# Shaping a minibinder to the helical face of a MarR regulator

A phenylalanine projects from one helix of the target, a MarR family transcriptional regulator from the TACK group. Around it lies a hydrophobic strip edged with lysine and arginine, and a 63-residue minibinder lays two helices along that strip. The structures here are predictions, and every effect on binding reflects a model's assessment of the interface, with nothing measured.

Target sequence: MFRPVHASILDAIVAHPEGISVNKLAKELRGKVSRSVLLREMRKMREMGLITIGEDERHKQRRIVSPRKEIVEAIKDFGELEIKNLDEAVRLVKNMFHAYAEARKKVKNKLILEYMKHRMKARFSAILEVIK

Starting binder: MKIDVRDDPTDILVFLLKLLNRAFRRDDGLSRRKRRRLKRFGEKAYDVALEVFDKYLELEEKE

Modelled complex:
Amino acid sequence: MFRPVHASILDAIVAHPEGISVNKLAKELRGKVSRSVLLREMRKMREMGLITIGEDERHKQRRIVSPRKEIVEAIKDFGELEIKNLDEAVRLVKNMFHAYAEARKKVKNKLILEYMKHRMKARFSAILEVIK
Amino acid sequence: MKIDVRDDPTDILVFLLKLLNRAFRRDDGLSRRKRRRLKRFGEKAYDVALEVFDKYLELEEKE
Repeated sequence: MFRPVHASILDAIVAHPEGISVNKLAKELRGKVSRSVLLREMRKMREMGLITIGEDERHKQRRIVSPRKEIVEAIKDFGELEIKNLDEAVRLVKNMFHAYAEARKKVKNKLILEYMKHRMKARFSAILEVIK
Repeated sequence: MKIDVRDDPTDILVFLLKLLNRAFRRDDGLSRRKRRRLKRFGEKAYDVALEVFDKYLELEEKE
């Protein structure tokens, strides 16, 4: 079952599409998610098909966490564009919803769609903070 | 200002944004409390709009 803690962890992971070590990830999430919760929920998230955990090339005890490529592709158009006016906000909203419609056609793992909706809501709420 | 979701169903969200923008601009002197209420209303309206969008897409897929 996809939970808010999973969305928070995944937000941190997708910021590193090339991968992030578990130790670095735990440091970035300090104060939000304890290390023990992180390790437990990451195992669930791997079973849910949202992340991969791989062995590092040089250090066999080092684990690298990466988002599934499908997730990175699904949110690529959600951009970090600073919204300066209504026209830019409209463009972002249309882009996000069109990307969501396309993902519904292609994506087999419905939990990716749930994550997309999480990101879409966060962007919309941010737009509401800046429009006058 | 007209909405025609048959052409592009994201237009309902564009309409929502334009309405909220007008509401924020028109009321000089809005208190912080009123601004928070309007923001919460916008977020709830967004949730409804997304549910409608999902339903529209679901029905389109069934044809």

Below, residues numbered 86 or higher belong to the target, and lower numbers to the binder. Binder helix 1 runs past F97 and V90 toward the target's C-terminal I131 and K132. Helix 2 returns along L128, F124 and F97 to Y100 and R104. Each step mutates the current lead, initially the starting design, and is compared with it.

## Step 1: T10→Q, L20→Y, D47→Q, L57→Q

Predicted affinity falls sharply, and the variant has no reliable placement on the target. In the current lead, T10 hydrogen-bonds to K94, D47 forms a salt bridge with K121, L57 rests against Y100, A101 and R104, and L20 only grazes the site. Glutamine removes a charge at 47 and a hydrophobic side chain at 57, either of which could matter.

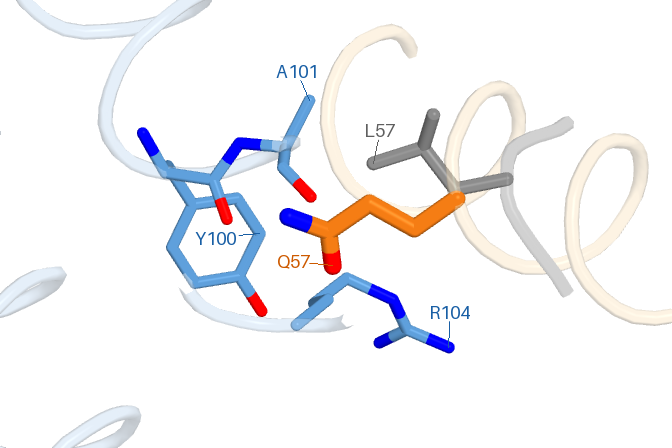
L57→Q near Y100, A101 and R104, overlaid on the earlier pose, with the old side chain gray, the new one orange and target residues blue. In every panel, a dashed line is a polar contact in that particular model; some don't hold up in repeat predictions, and the text doesn't count them.

## Step 2: L13→W, L17→Y, E43→Y, L57→Y

These aromatics are predicted to diminish binding greatly, again leaving the pose uncertain. L13 normally meets V93 and F97, while L17 fits among A89, V90, V93 and F124. Large rings may overcrowd that space. E43's hydrogen bond to S125 and L57's packing are also at stake.

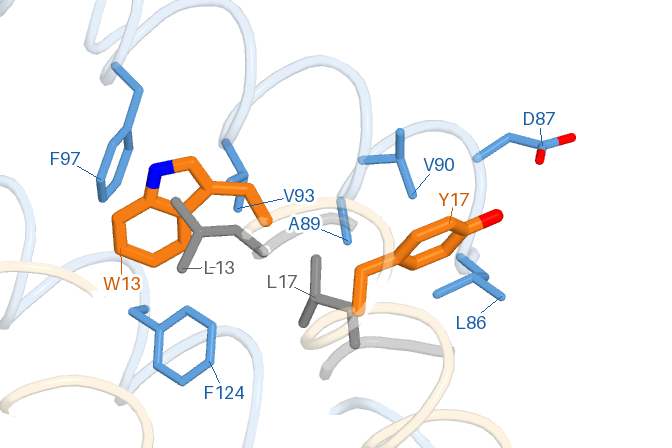
L17→Y and L13→W overlaid on the earlier pose, near V90, V93, F97 and F124.

## Step 3: L20→M, D47→E, F53→Y, E61→N

Here predicted affinity falls steeply. M20 reaches L128, E47 keeps the K121 salt bridge, and Y53 retains the phenylalanine's neighbors. The clearest loss is at the end of helix 2, where neutral N61 gives up the salt bridge to R104, though that may not explain so large a drop.

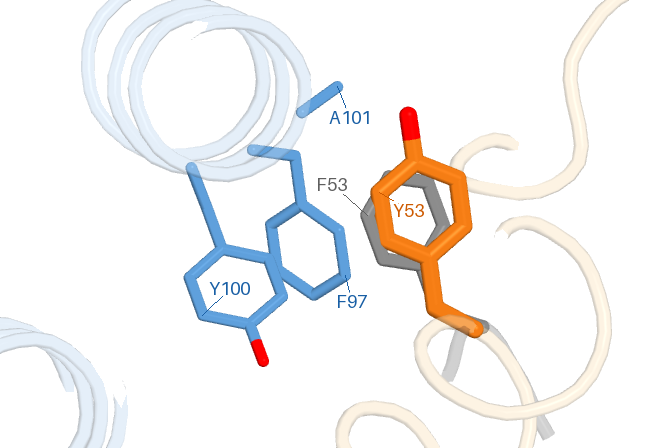
F53→Y beside F97, Y100 and A101.

## Step 4: N21→Y, R32→G, R35→K

This set is predicted to boost binding and becomes the current lead. N21 touched only L86, whereas the tyrosine ring spans L86 and I131, plausibly a better cover for two hydrophobic side chains. K35 gains contact with K132, and position 32 stays off the interface. Nearby, L17 trades V93 for L86 and L20 settles against L128. No single mutation can take the credit.

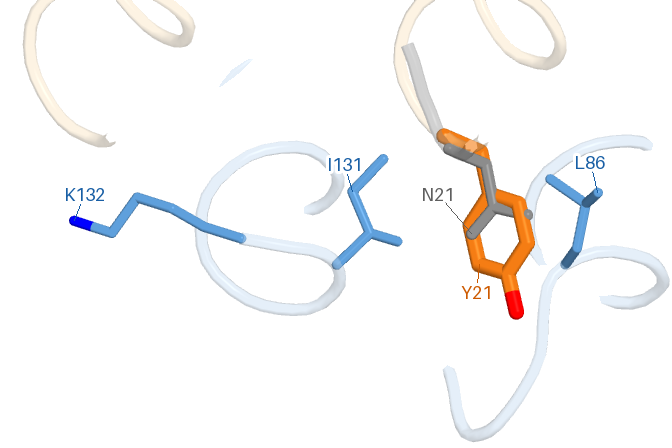
N21→Y with L86, I131 and K132.

## Step 5: E43→L, Y46→F, L57→F

A large fall in predicted affinity follows. F46 adds M120 to the tyrosine's contacts with F97, K121 and F124. However, L43 reaches L128 at the expense of K121 and the S125 hydrogen bond, and F57 loses Y100. Those losses may outweigh the extra hydrophobic contact.

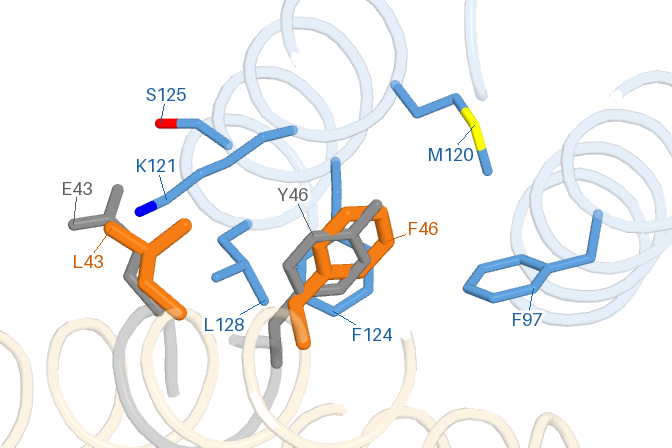
Y46→F and E43→L near F97, M120, K121, S125 and L128.

## Step 6: L20→F, Y21→R, D54→E, L57→Y

The combination is predicted to diminish binding substantially. E54 preserves the aspartate's links to Y100, R104 and K117, and Y57 adds a hydrogen bond to the F97 backbone. On helix 1, F20 swaps F124 for I131, while R21 brings positive charge up against K132. Repulsion there is possible, but the contacts give no clear explanation.

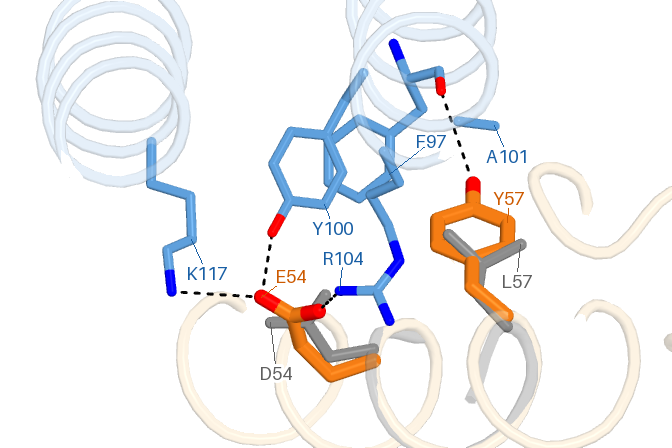
D54→E and L57→Y with F97, Y100, R104 and K117.

## Step 7: K39→V, Y46→F, F53→Y, E58→D

Predicted affinity rises, and all four mutations pass into the current lead. V39 gives up the lysine's salt bridge to E129 but stays against L128 and K132. F46 extends to M120, a nonpolar neighbor suited to a ring without a hydroxyl. Y53 hydrogen-bonds to the F97 backbone and touches A101, and D58 forms a salt bridge with R104, which E58 only brushed.

Y46→F and F53→Y each appeared earlier in a losing set, so a group's outcome is a weak verdict on any one member.

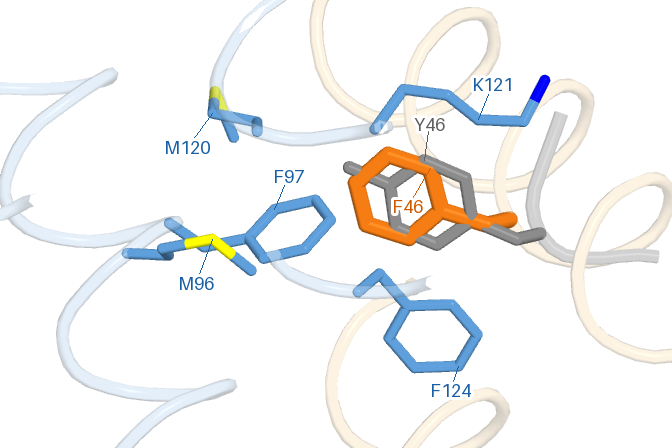
Y46→F among M96, F97, M120, K121 and F124.

## Step 8: K18→L, R25→K, K35→P, V39→S

Predicted affinity falls a long way, and the binder shifts on the target. Position 18 moves from L86 to V90, and the backbone hydrogen bond from 25 moves from I131 to K132. P35 leaves the interface, S39 loses valine's packing against L128, and L17 slips off A89 and V90. Proline may disturb helix 2 while serine weakens its hydrophobic hold. The step 7 design stays.

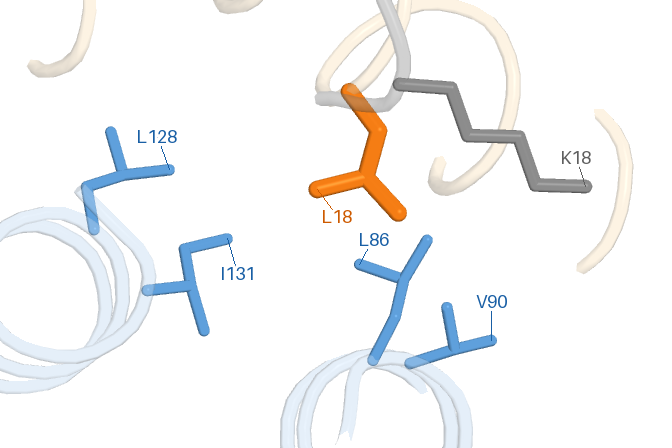
K18→L near L86 and V90, with the old binder overlaid on the new pose.

## Step 9: K35→E, L57→A, D58→E, E61→D

These mutations are predicted to diminish binding. E35 still touches K132, and D61 still pairs with R104. Alanine at 57, however, is too short to keep Y100 and A101, and E58 loses the aspartate's salt bridge. Y53 also parts from A101, suggesting that this end of helix 2 loosens.

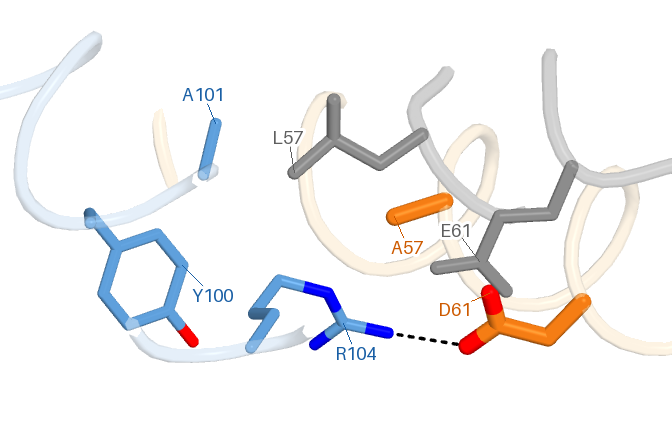
L57→A and E61→D beside Y100, A101 and R104.

## Step 10: R36→D, E43→L, L57→F

Predicted affinity falls with this trio. D36 makes a salt bridge to K132, where arginine had no lasting contact. As in step 5, L43 gains L128 but cannot hydrogen-bond to S125, and F57 loses Y100. The recurrence casts suspicion on that pair without separating them.

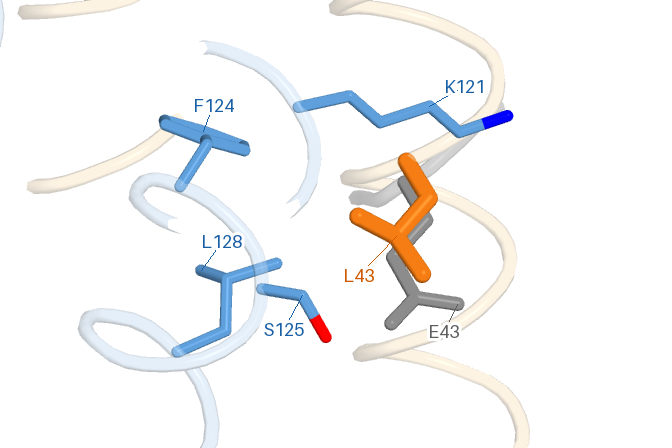
E43→L near K121, F124, S125 and L128.

## Step 11: L17→V, K35→L, E43→D, D47→E

The result is a steep fall in predicted affinity. V17 keeps V90 and finds V93, but loses A89, F124 and I131, so valine seems too short to span the target's helices. D43 retains the S125 hydrogen bond without the glutamate's packing. L35 and E47 keep their partners, while V39 comes away from L128 and K132.

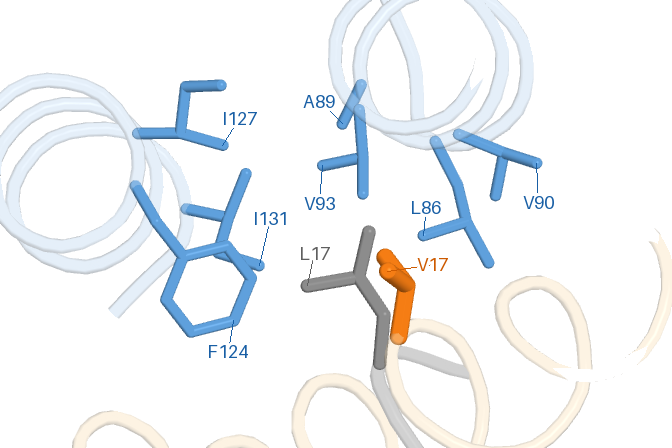
L17→V among A89, V90, V93, F124 and I131.

## Step 12: F46→Y, L50→V, D54→N, L57→Q

Binding is predicted to diminish drastically, with no dependable pose. L50 normally lies against F97, K117 and M120, which valine may struggle to reach. N54 lacks the charge for salt bridges to R104 and K117, and Q57 puts a polar group beside Y100. Tyrosine at 46 was compatible with the starting pose, making it a less likely main cause.

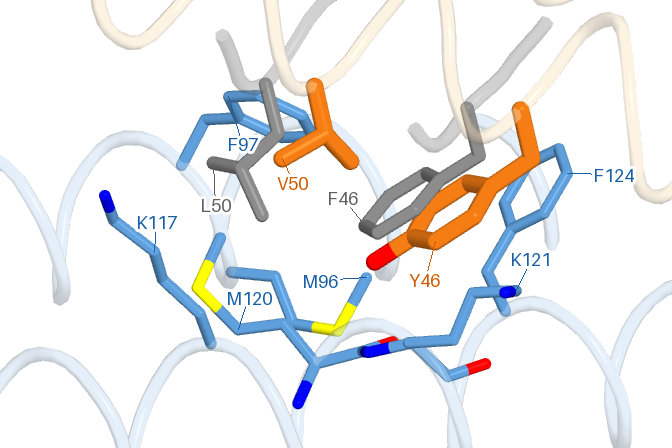
F46→Y and L50→V overlaid on the earlier pose, near F97, K117, M120 and F124.

## Step 13: K18→Q, L20→A, E43→D, F46→T

Predicted affinity falls markedly. Q18 stays with L86, position 20 remains marginal, and D43 exchanges the S125 hydrogen bond for a K121 salt bridge. The biggest change is at 46, where threonine keeps only K121. Uncovering F97, M120 and F124 probably costs much of the hydrophobic center.

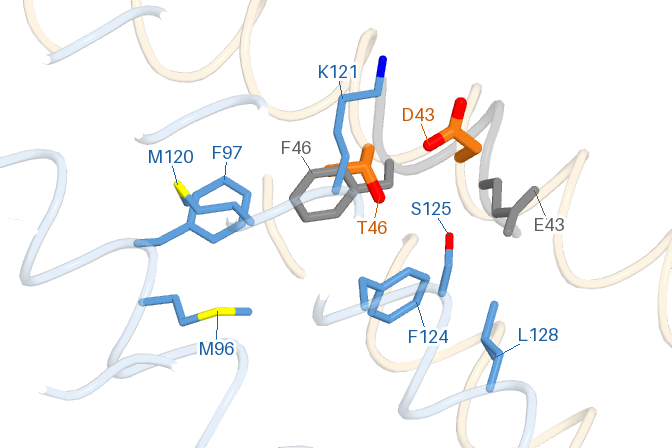
F46→T and E43→D near F97, M120, K121, F124 and S125.

## Step 14: F24→Y, D47→E, Y53→G, E61→K

This set is predicted to diminish binding severely. G53 forfeits all of the tyrosine's contacts with F97, Y100 and A101, and glycine also tends to destabilize helices. Y24 loses I131, E47 loses the K121 salt bridge, and K61 replaces R104's acidic partner with a like charge. Any of these could contribute.

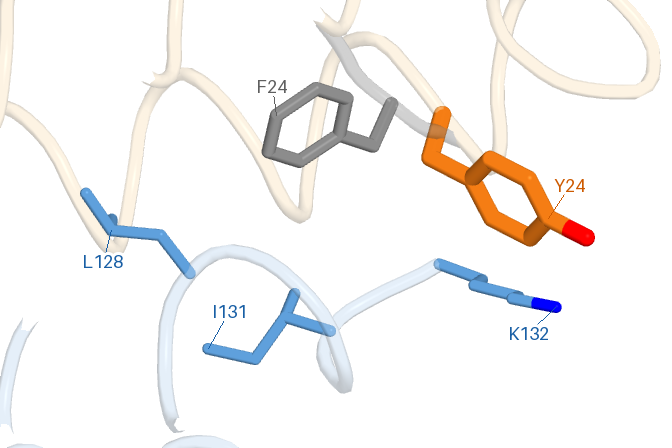
F24→Y beside L128, I131 and K132.

## Step 15: Y21→H, K35→Q, D54→N

Once more, predicted affinity falls far. H21 keeps L86 and I131 and adds a hydrogen bond to the I131 backbone, while Q35 nearly loses K132. N54 hydrogen-bonds to Y100 and R104 but cannot form the aspartate's salt bridges with R104 and K117. The missing charge is a plausible cause, although the glutamate variant in step 6 kept it and also fared poorly.

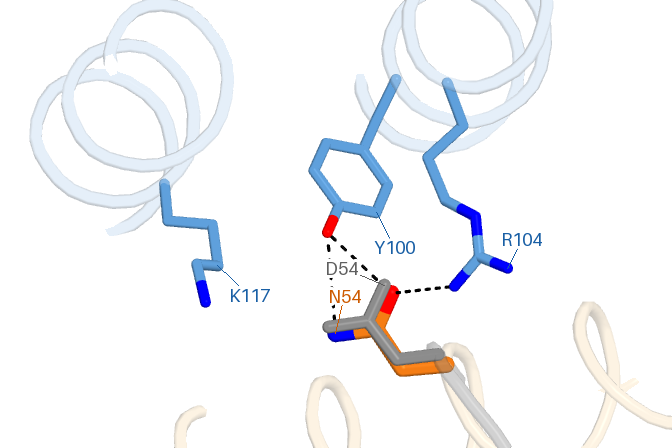
D54→N with Y100, R104 and K117.

## Step 16: L17→W, L50→Q, D54→F

A large drop in binding is predicted, and the model cannot settle on a pose. Tryptophan may be too bulky for L17's place between V90 and F124. Glutamine makes L50's contact with F97 and M120 polar, and phenylalanine removes the acid between R104 and K117.

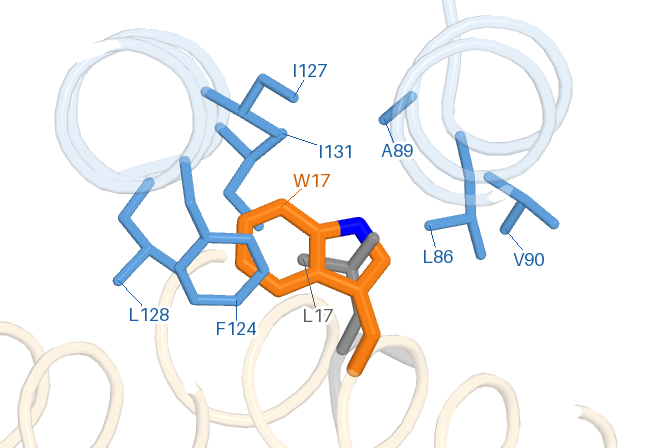
L17→W overlaid on the earlier pose, near A89, V90, F124 and I131.

## Step 17: L13→Y, L20→F, L50→Q

Predicted affinity falls heavily, and the binder's position is again uncertain. L13 and L50 both flank F97, so enlarging one and making the other polar may disrupt the center from both helices. L20 only skims L128, and the effect of a ring there is unclear.

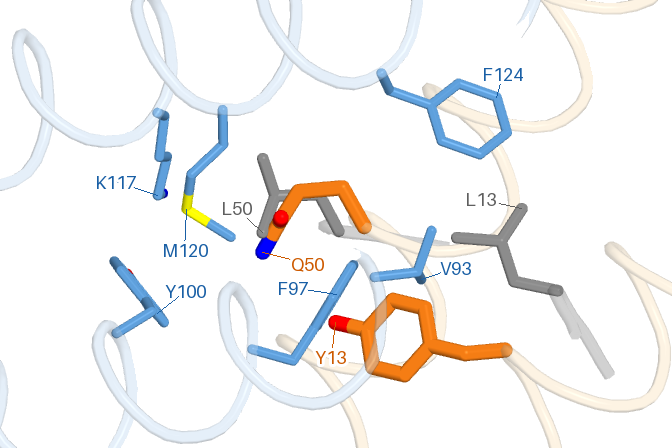
L50→Q and L13→Y overlaid on the earlier pose, around F97, M120 and F124.

## Step 18: Y21→R, F46→L, L50→K, L57→V

These changes are predicted to diminish binding greatly and yield no trustworthy pose. K50 puts positive charge near K117 and hydrophobic F97, while R21 replaces the ring covering L86 and I131. L46 and V57 shrink the side chains facing F124 and Y100, respectively, so packing may suffer along the whole site.

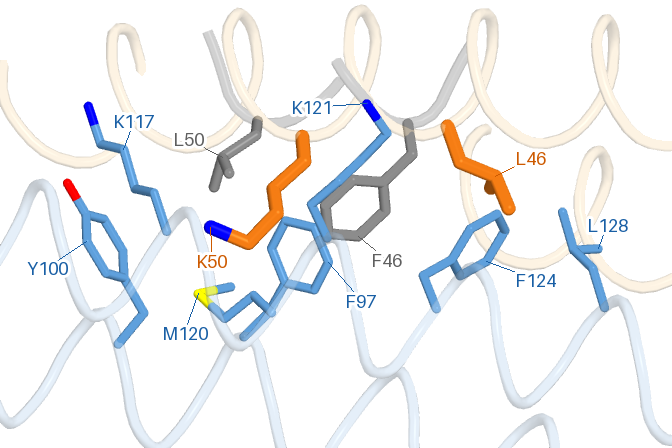
F46→L and L50→K overlaid on the earlier pose, near F97, K117, M120 and F124.

## The resulting design

The best design overall comes from step 7 and carries N21→Y, R32→G, R35→K, K39→V, Y46→F, F53→Y and E58→D. Its predicted affinity is far above that of the start, and its interface is modelled with confidence.

Final binder: MKIDVRDDPTDILVFLLKLLYRAFRRDDGLSGRKKRRLVRFGEKAFDVALEVYDKYLDLEEKE

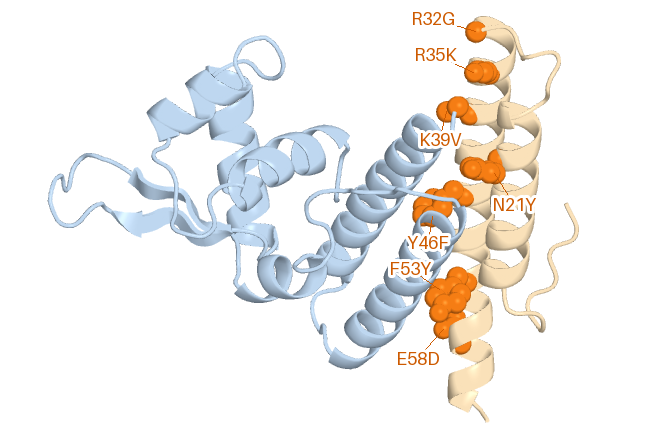
The final complex, with the target pale blue, the binder pale orange and the side chains that differ from the start as orange spheres.

## What this target wants from a binder

The predictions favor a closely fitted hydrophobic center around the target's F97, M120 and F124. The binder supplies it with leucines at 13, 17 and 50, phenylalanine at 46, and tyrosine at 53, whose hydroxyl can reach the F97 backbone. Toward the target's C-terminus, the favored design covers L86, L128, I131 and K132 with Y21, F24 and V39.

Along the basic edge, the predictions favor acids: D47 for K121, D54 between R104 and K117, and D58 and E61 around R104. E43 supplies a hydrogen bond to S125, and L57 fits against Y100 and A101.

They argue against large rings at 13 and 17, shorter side chains at 17, 46, 53 and 57, polar residues at 50, and loss of negative charge at 54 or 61. Extra hydrophobic contact at 43 brought no predicted gain in the sets that included it. Because every mutation came in a group, these preferences are inferences, strongest where a pattern recurs.